# Side-chain swaps in a minibinder against an ATP-binding domain-containing protein

The target is an ATP-binding domain-containing protein from Pseudomonadota.

Target sequence: HGWKAWLQILQPLKTAACSDAQALAALNEFTRFQVLCAVRDGPWGVDSLNQRIAASLGLPGEGWYAGRPVMVTRNDYQLKLMNGDVGLCLNHIRGLRVAFPDGQGGMRWVLPARLDAVETVFAMTVHKSQGSEFDHVALVLPDRPVAVLTRELLYTGMTRAKEQLTLVVPQAQVLWQAVAVQVLRSGGLTEL

Starting binder: MSVEEFQELLRSLFGKRVNVIKVTVNGLELIFIIPKTDDEEIDRELHEKLLDIIAETLKEIEEQ

Here is the predicted structure of the unmutated complex.
Amino acid sequence: HGWKAWLQILQPLKTAACSDAQALAALNEFTRFQVLCAVRDGPWGVDSLNQRIAASLGLPGEGWYAGRPVMVTRNDYQLKLMNGDVGLCLNHIRGLRVAFPDGQGGMRWVLPARLDAVETVFAMTVHKSQGSEFDHVALVLPDRPVAVLTRELLYTGMTRAKEQLTLVVPQAQVLWQAVAVQVLRSGGLTEL
Amino acid sequence: MSVEEFQELLRSLFGKRVNVIKVTVNGLELIFIIPKTDDEEIDRELHEKLLDIIAETLKEIEEQ
Repeated sequence: HGWKAWLQILQPLKTAACSDAQALAALNEFTRFQVLCAVRDGPWGVDSLNQRIAASLGLPGEGWYAGRPVMVTRNDYQLKLMNGDVGLCLNHIRGLRVAFPDGQGGMRWVLPARLDAVETVFAMTVHKSQGSEFDHVALVLPDRPVAVLTRELLYTGMTRAKEQLTLVVPQAQVLWQAVAVQVLRSGGLTEL
Repeated sequence: MSVEEFQELLRSLFGKRVNVIKVTVNGLELIFIIPKTDDEEIDRELHEKLLDIIAETLKEIEEQ
């Protein structure tokens, strides 16, 4: 479980060109496990965890490399990429490319230089995970109370898991407060 | 990364030992990772409160 099987699939692809079928298999295996965070900043946030996870897997912390999973952060209609699309940087016969599923059983290979709105996606926010499900989710809470961490956010994050949920609670009080908080929304009204 | 490898990463981030609590609810395996305290009664109390919160959250899922 987790990314162990993915890393085994990835190992020969770090140094050799890969086919569409190999890229799709690697991406499918990667997406079986996902880390979700409530916040971006701090030691338990997306940015820190992406760096630490890459390091623990023996991967670079920055730049383009074979094995880097990325998520699109803004729609790009010219590249036919939507916010939330996940791809995997791999060796293509013409050099390093980022592979995204094309919706037809194959892959769309994009030059890294054409991708200016992506981020590494070992971890993502719960919000960015909406519309996706994973066999295994690790939901990582922050170590301090934050307004965004609510009962509704917990529900959203937990329901992304199909088979296994790992809940990481650095501070128990943060979880108690999150369960008690309600998000107040009404149609068309916002707080000034 | 396996659950075990992620647990090792978390121990590094916590800077101390952790409690790992596994339960199964409605066919879903739940794993809680919380820092150990120096007091076994406090750790037990946290475990019970975590189970209560998860049961309530899963109940809300079933009711939508």

All structures and effects described here come from computation, not from experiment.

## Methionine in place of Phe6, valine in place of Ile31

When these swaps enter the starting binder, the predicted complex is weaker. Phe6, in the binder's first helix, originally rests against target Val35 and Ala138. Ile31, in its second strand, touches target Gln164 and Thr166 and forms backbone hydrogen bonds with Leu165 and Leu167. Both replacements are smaller and may pack less fully, but the variant has no reliable pose to check.

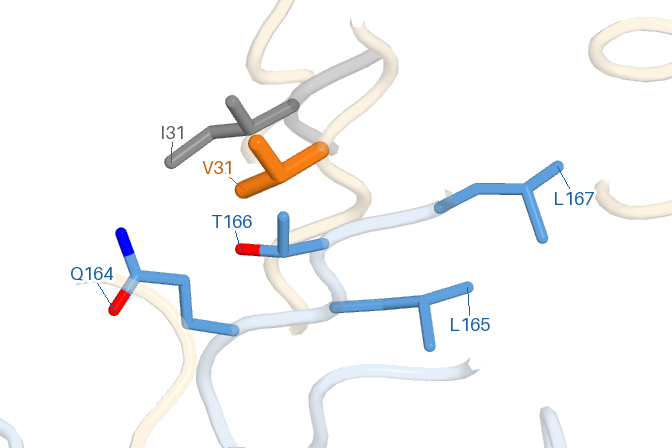
Valine (orange) in place of Ile31 (gray), laid onto the earlier pose, with target Gln164, Leu165, Thr166 and Leu167 (blue). The close-ups each come from a single predicted structure, whose polar contacts are dashed; the text counts only contacts that most of the models share.

## Leucine in place of Phe6, valine in place of Ile31

With this pair, binding is expected to fall below that of the starting design, again without a dependable pose. Both pairs remove the aromatic ring and shorten residue 31, so either change could be responsible.

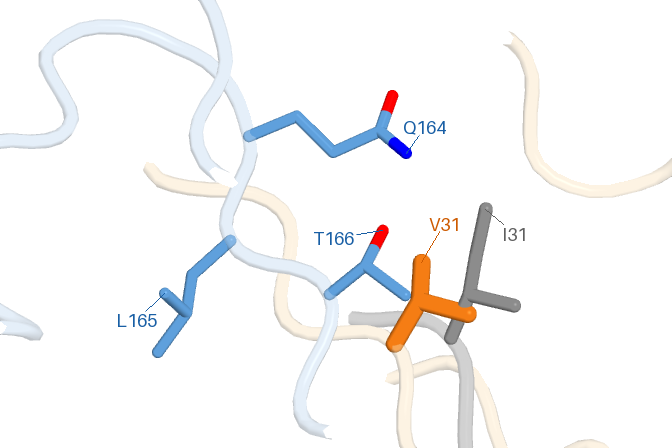
Valine in place of Ile31, near target Gln164, Leu165 and Thr166.

## Glutamine in place of Leu30

The prediction for this swap is that binding goes down. Leu30, on the binder's second strand, lies against target Leu165. The variant cannot be placed with confidence, but a polar amide is plausibly a poor partner for that hydrocarbon side chain.

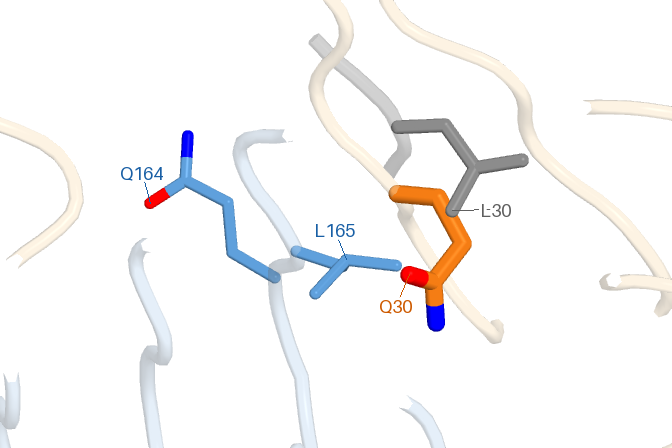
Glutamine in place of Leu30, overlaid on the earlier pose beside target Gln164 and Leu165.

## Arginine in place of Glu60

This swap seems to diminish predicted affinity. Glu60, in the binder's second helix, forms a salt bridge with target Arg151. Arginine would replace that attraction with repulsion, a likely explanation, although the variant's pose is uncertain.

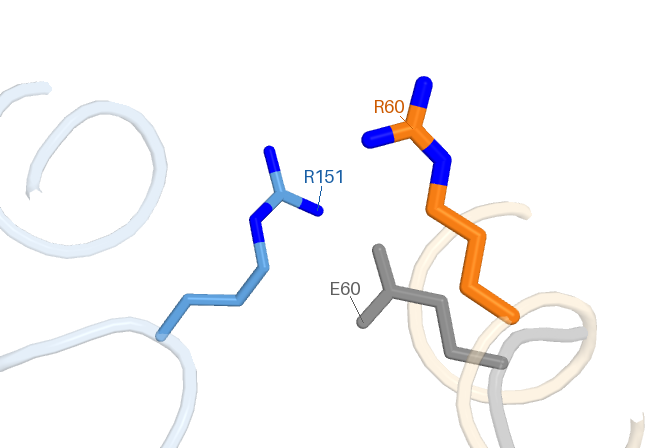
Arginine in place of Glu60, overlaid on the earlier pose beside target Arg151.

## Proline in place of Glu29

Here the predicted outcome is essentially no change in affinity. Proline, lacking an amide hydrogen, loses the backbone hydrogen bond to target Glu163, along with glutamate's hydrogen bond and packing with Gln164. The backbone bond to target Leu165 survives, suggesting that this end of the strand pairing has some slack. The starting design remains the best so far.

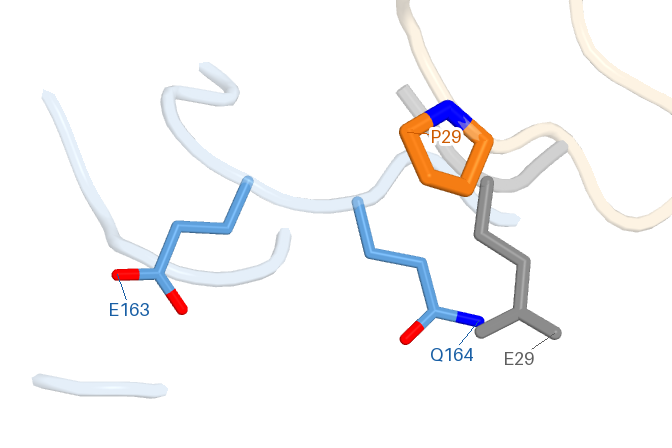
Proline in place of Glu29, with target Glu163 and Gln164.

## Glycine in place of Ser2, aspartate in place of Leu46

When both are introduced, the modelled complex is weaker and has no trustworthy pose. Binder Ser2 only grazes the target's N-terminus, whereas Leu46, in the second helix, leans on target Trp176. A charge against that ring may be costly, though glycine could also loosen the binder's N-terminus.

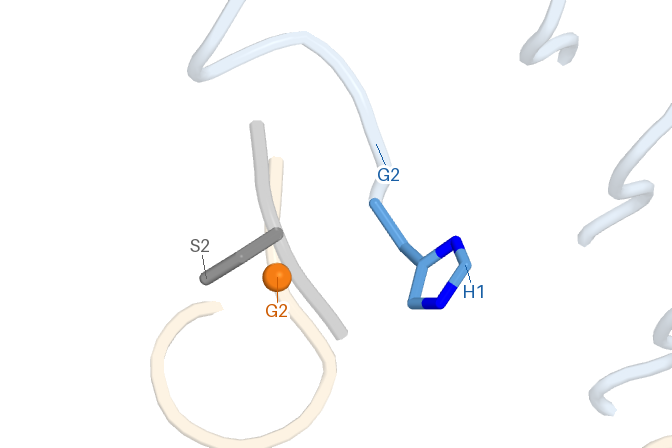
Glycine in place of Ser2, overlaid on the earlier pose near target His1 and Gly2.

## Phenylalanine in place of Thr57

Binding of this variant is expected to stay level with the best design so far. Like threonine, the ring contacts target Met158 from the binder's second helix, while binder Leu46 newly reaches target Ala172. There appears to be room for bulk but little reward, and threonine stays.

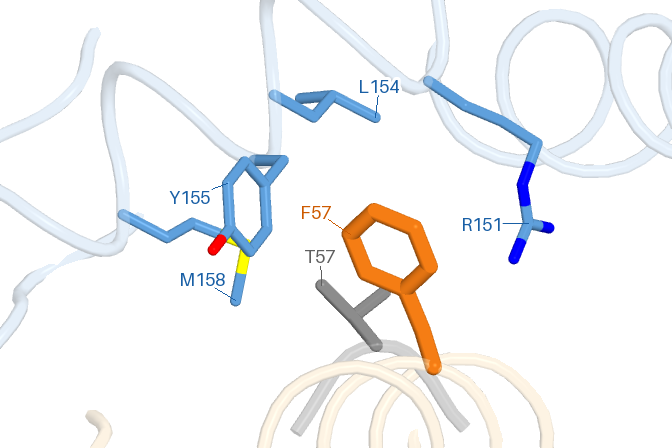
Phenylalanine in place of Thr57, among target Arg151, Leu154, Tyr155 and Met158.

## Leucine in place of both Ile31 and Ile61

The call for this pair is that predicted binding goes down, with no convincing pose. Binder Ile31 belongs to the paired strand, and Ile61 meets target Tyr155. Leucine is equally large but branches farther from the backbone, so shape may matter at one or both sites.

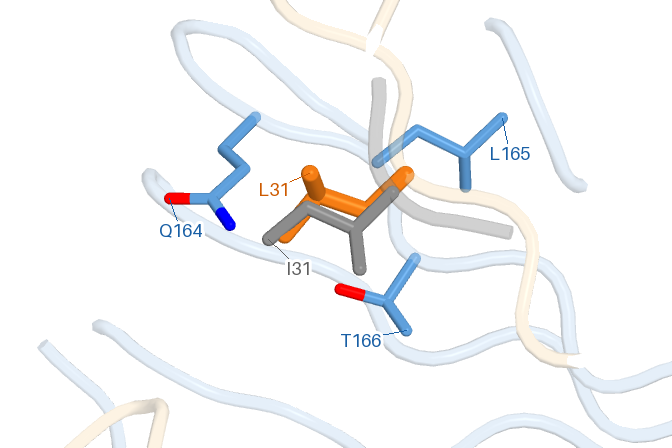
Leucine in place of Ile31, near target Gln164, Leu165 and Thr166.

## Valine in place of both Leu10 and Leu30

These swaps seem to enhance predicted affinity greatly. In the binder's first helix, Val10 keeps leucine's contact with target Val168 and adds Trp44. Val30 still meets target Leu165, now joined by binder Leu28, and binder Leu50 gains target Trp176.

Shorter nonpolar side chains may let the surfaces settle closer, and valine's branching near the backbone suits a strand. Neither swap can be credited alone. Both carry forward in the new best design so far.

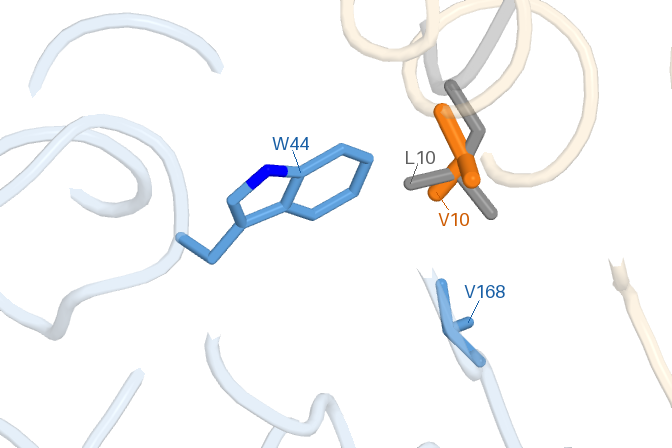
Valine in place of Leu10, with target Trp44 and Val168.

## Isoleucine in place of Glu5

For this swap, the predicted outcome is a loss of affinity. Glu5, in the binder's first helix, has no consistent target partner, whereas isoleucine reaches target Leu57. However, binder Met1 loses that same leucine and its backbone hydrogen bond to target Lys4. The new contact may simply displace existing ones.

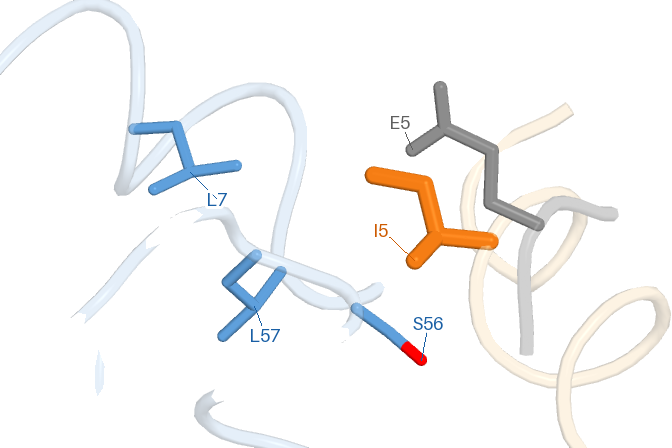
Isoleucine in place of Glu5, near target Leu7, Ser56 and Leu57.

## Threonine in place of Phe14

When threonine is introduced, the modelled complex is about as tight as before. Phe14, in the binder's first helix, covers target Trp44, Val168, Val169 and Pro170, while threonine merely brushes Trp44 and Pro170. Binder Met1 also loses contacts. New packing of binder Phe6 against target Val140 and Val168, and of binder Leu9 against Trp44, may compensate. Phenylalanine is kept.

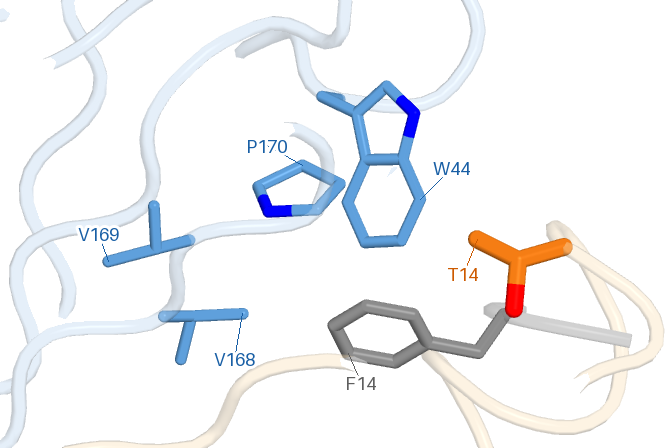
Threonine in place of Phe14, with target Trp44, Val168, Val169 and Pro170.

## Aspartate in place of Ile53

This variant is expected to bind less well than the best design so far. Ile53, in the binder's second helix, sits against target Trp176 and Val179, and aspartate retains only Val179. Holding a charge on this nonpolar patch probably costs more than nearby gains repay, such as binder Ile54 reaching target Leu175.

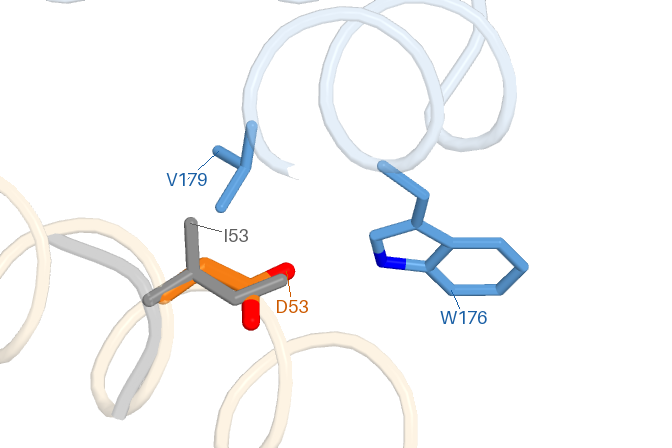
Aspartate in place of Ile53, with target Trp176 and Val179.

## Glutamine in place of Leu13, lysine in place of Glu62

The prediction for this pair is that binding goes down. In the binder's first helix, Gln13 preserves leucine's packing with target Trp44 and Arg52, adds Pro43 and hydrogen-bonds to Arg52. Binder residue 62 hardly reaches target Tyr155 in either form. These contacts do not explain the loss, though partly burying an amide could cost more than its hydrogen bond returns.

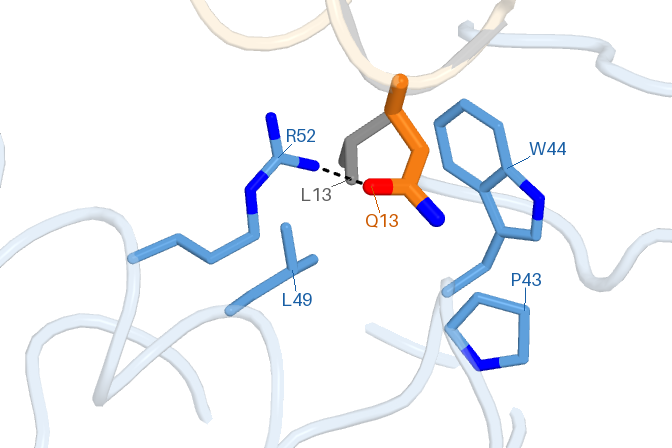
Glutamine in place of Leu13, among target Pro43, Trp44, Leu49 and Arg52.

## Tryptophan in place of Val10

This swap seems to diminish predicted affinity sharply. Tryptophan keeps target Val168 but trades Trp44 for Val140. The pose shifts, and binder Met1 loses its backbone hydrogen bonds to target Trp3 and Lys4. The ring is probably too large for a site that accommodates valine or leucine.

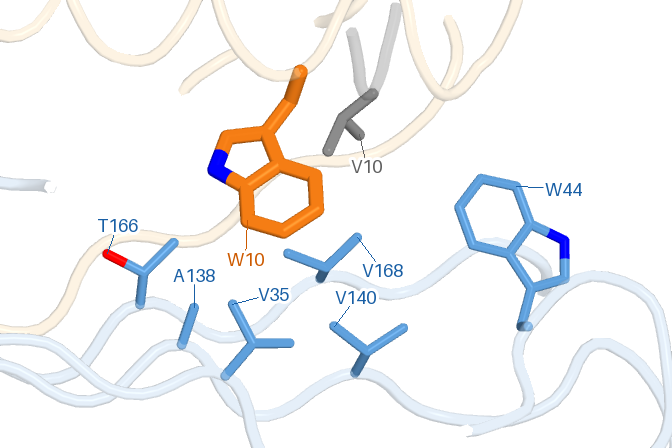
Tryptophan in place of Val10, among target Val35, Trp44, Ala138, Val140, Thr166 and Val168.

## Glutamine in place of Leu50

Here the predicted outcome is a gain of affinity. From the binder's second helix, glutamine lies against target Leu175 and Trp176 just as leucine does. Binder Ile53 gains target Leu175 and binder Thr57 gains target Arg151, while binder Met1 loses target Ile53. The benefit may come from the helix seating better, since glutamine adds no contact of its own. This variant becomes the best design so far.

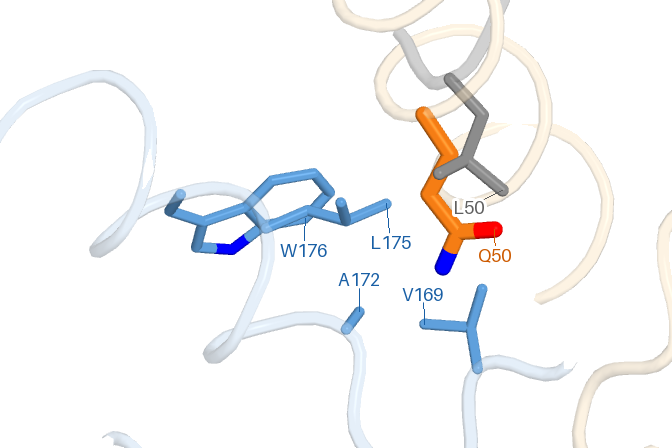
Glutamine in place of Leu50, with target Val169, Ala172, Leu175 and Trp176.

## Glutamine in place of Leu13, serine in place of Ile34

When these swaps are introduced, the predicted complex is much weaker. Binder Gln13 keeps the packing with target Trp44 and Arg52, and hydrogen-bonds to Arg52 and the Pro43 backbone. On the binder's second strand, Ser34 all but abandons isoleucine's contact with target Val169. Binder Met1 also loses its backbone bonds. Lost nonpolar packing may deepen the drop, but neither swap is tested alone.

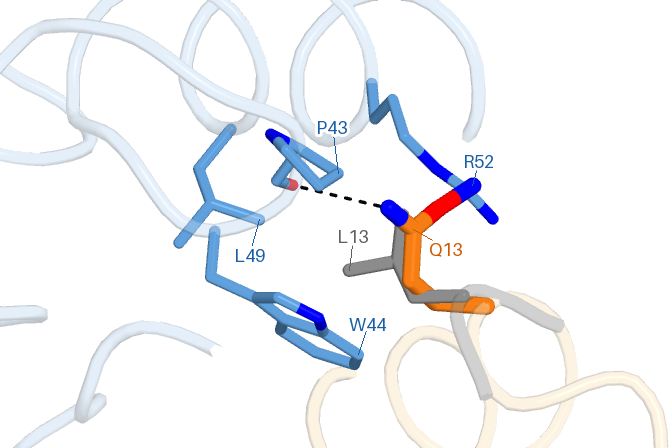
Glutamine in place of Leu13, beside target Pro43, Trp44, Leu49 and Arg52.

## What the predictions favor

The best design overall carries valine in place of Leu10 and Leu30, and glutamine in place of Leu50. It has a confidently modelled interface and is predicted to bind far better than the start.

Final binder: MSVEEFQELVRSLFGKRVNVIKVTVNGLEVIFIIPKTDDEEIDRELHEKQLDIIAETLKEIEEQ

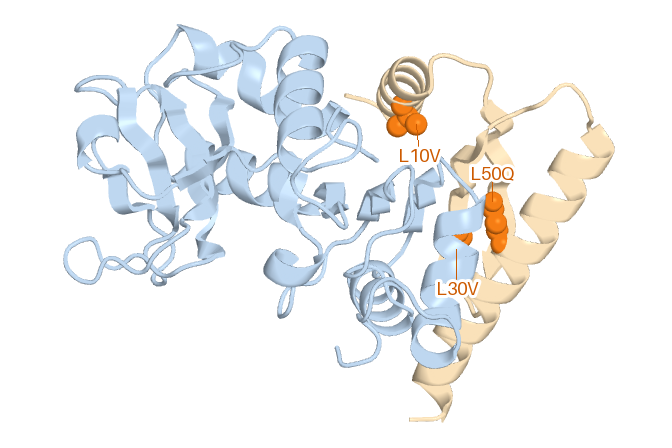
The final complex, with the target pale blue, the binder pale orange and side chains that differ from the start as orange spheres.

At the center, the predictions favor binder residues 29 to 33 pairing, backbone to backbone, with the target strand from Leu165 to Val169. Compact nonpolar side chains suit the binder's strand: Val30 against target Leu165, Ile31 against Thr166 and Ile34 against Val169.

The binder's first helix covers target Val35, Trp44, Ala138 and Val168, with aromatic Phe6, small Val10 and nonpolar Leu13 in the favored design. Its second helix presents Leu46 and Ile53 to target Trp176, accepts uncharged Gln50 beside them, and offers acidic Glu60 to target Arg151. Positions 14, 29 and 57 each tolerate a very different side chain, without predicted benefit.

The predictions argue against a bulky ring at binder position 10, glutamine at 30, a negative charge at 53, a positive charge at 60 and isoleucine at 5. Replacing Phe6, Leu13, Ile31, Ile34, Leu46 or Ile61 also looks risky, although that evidence comes only from paired swaps.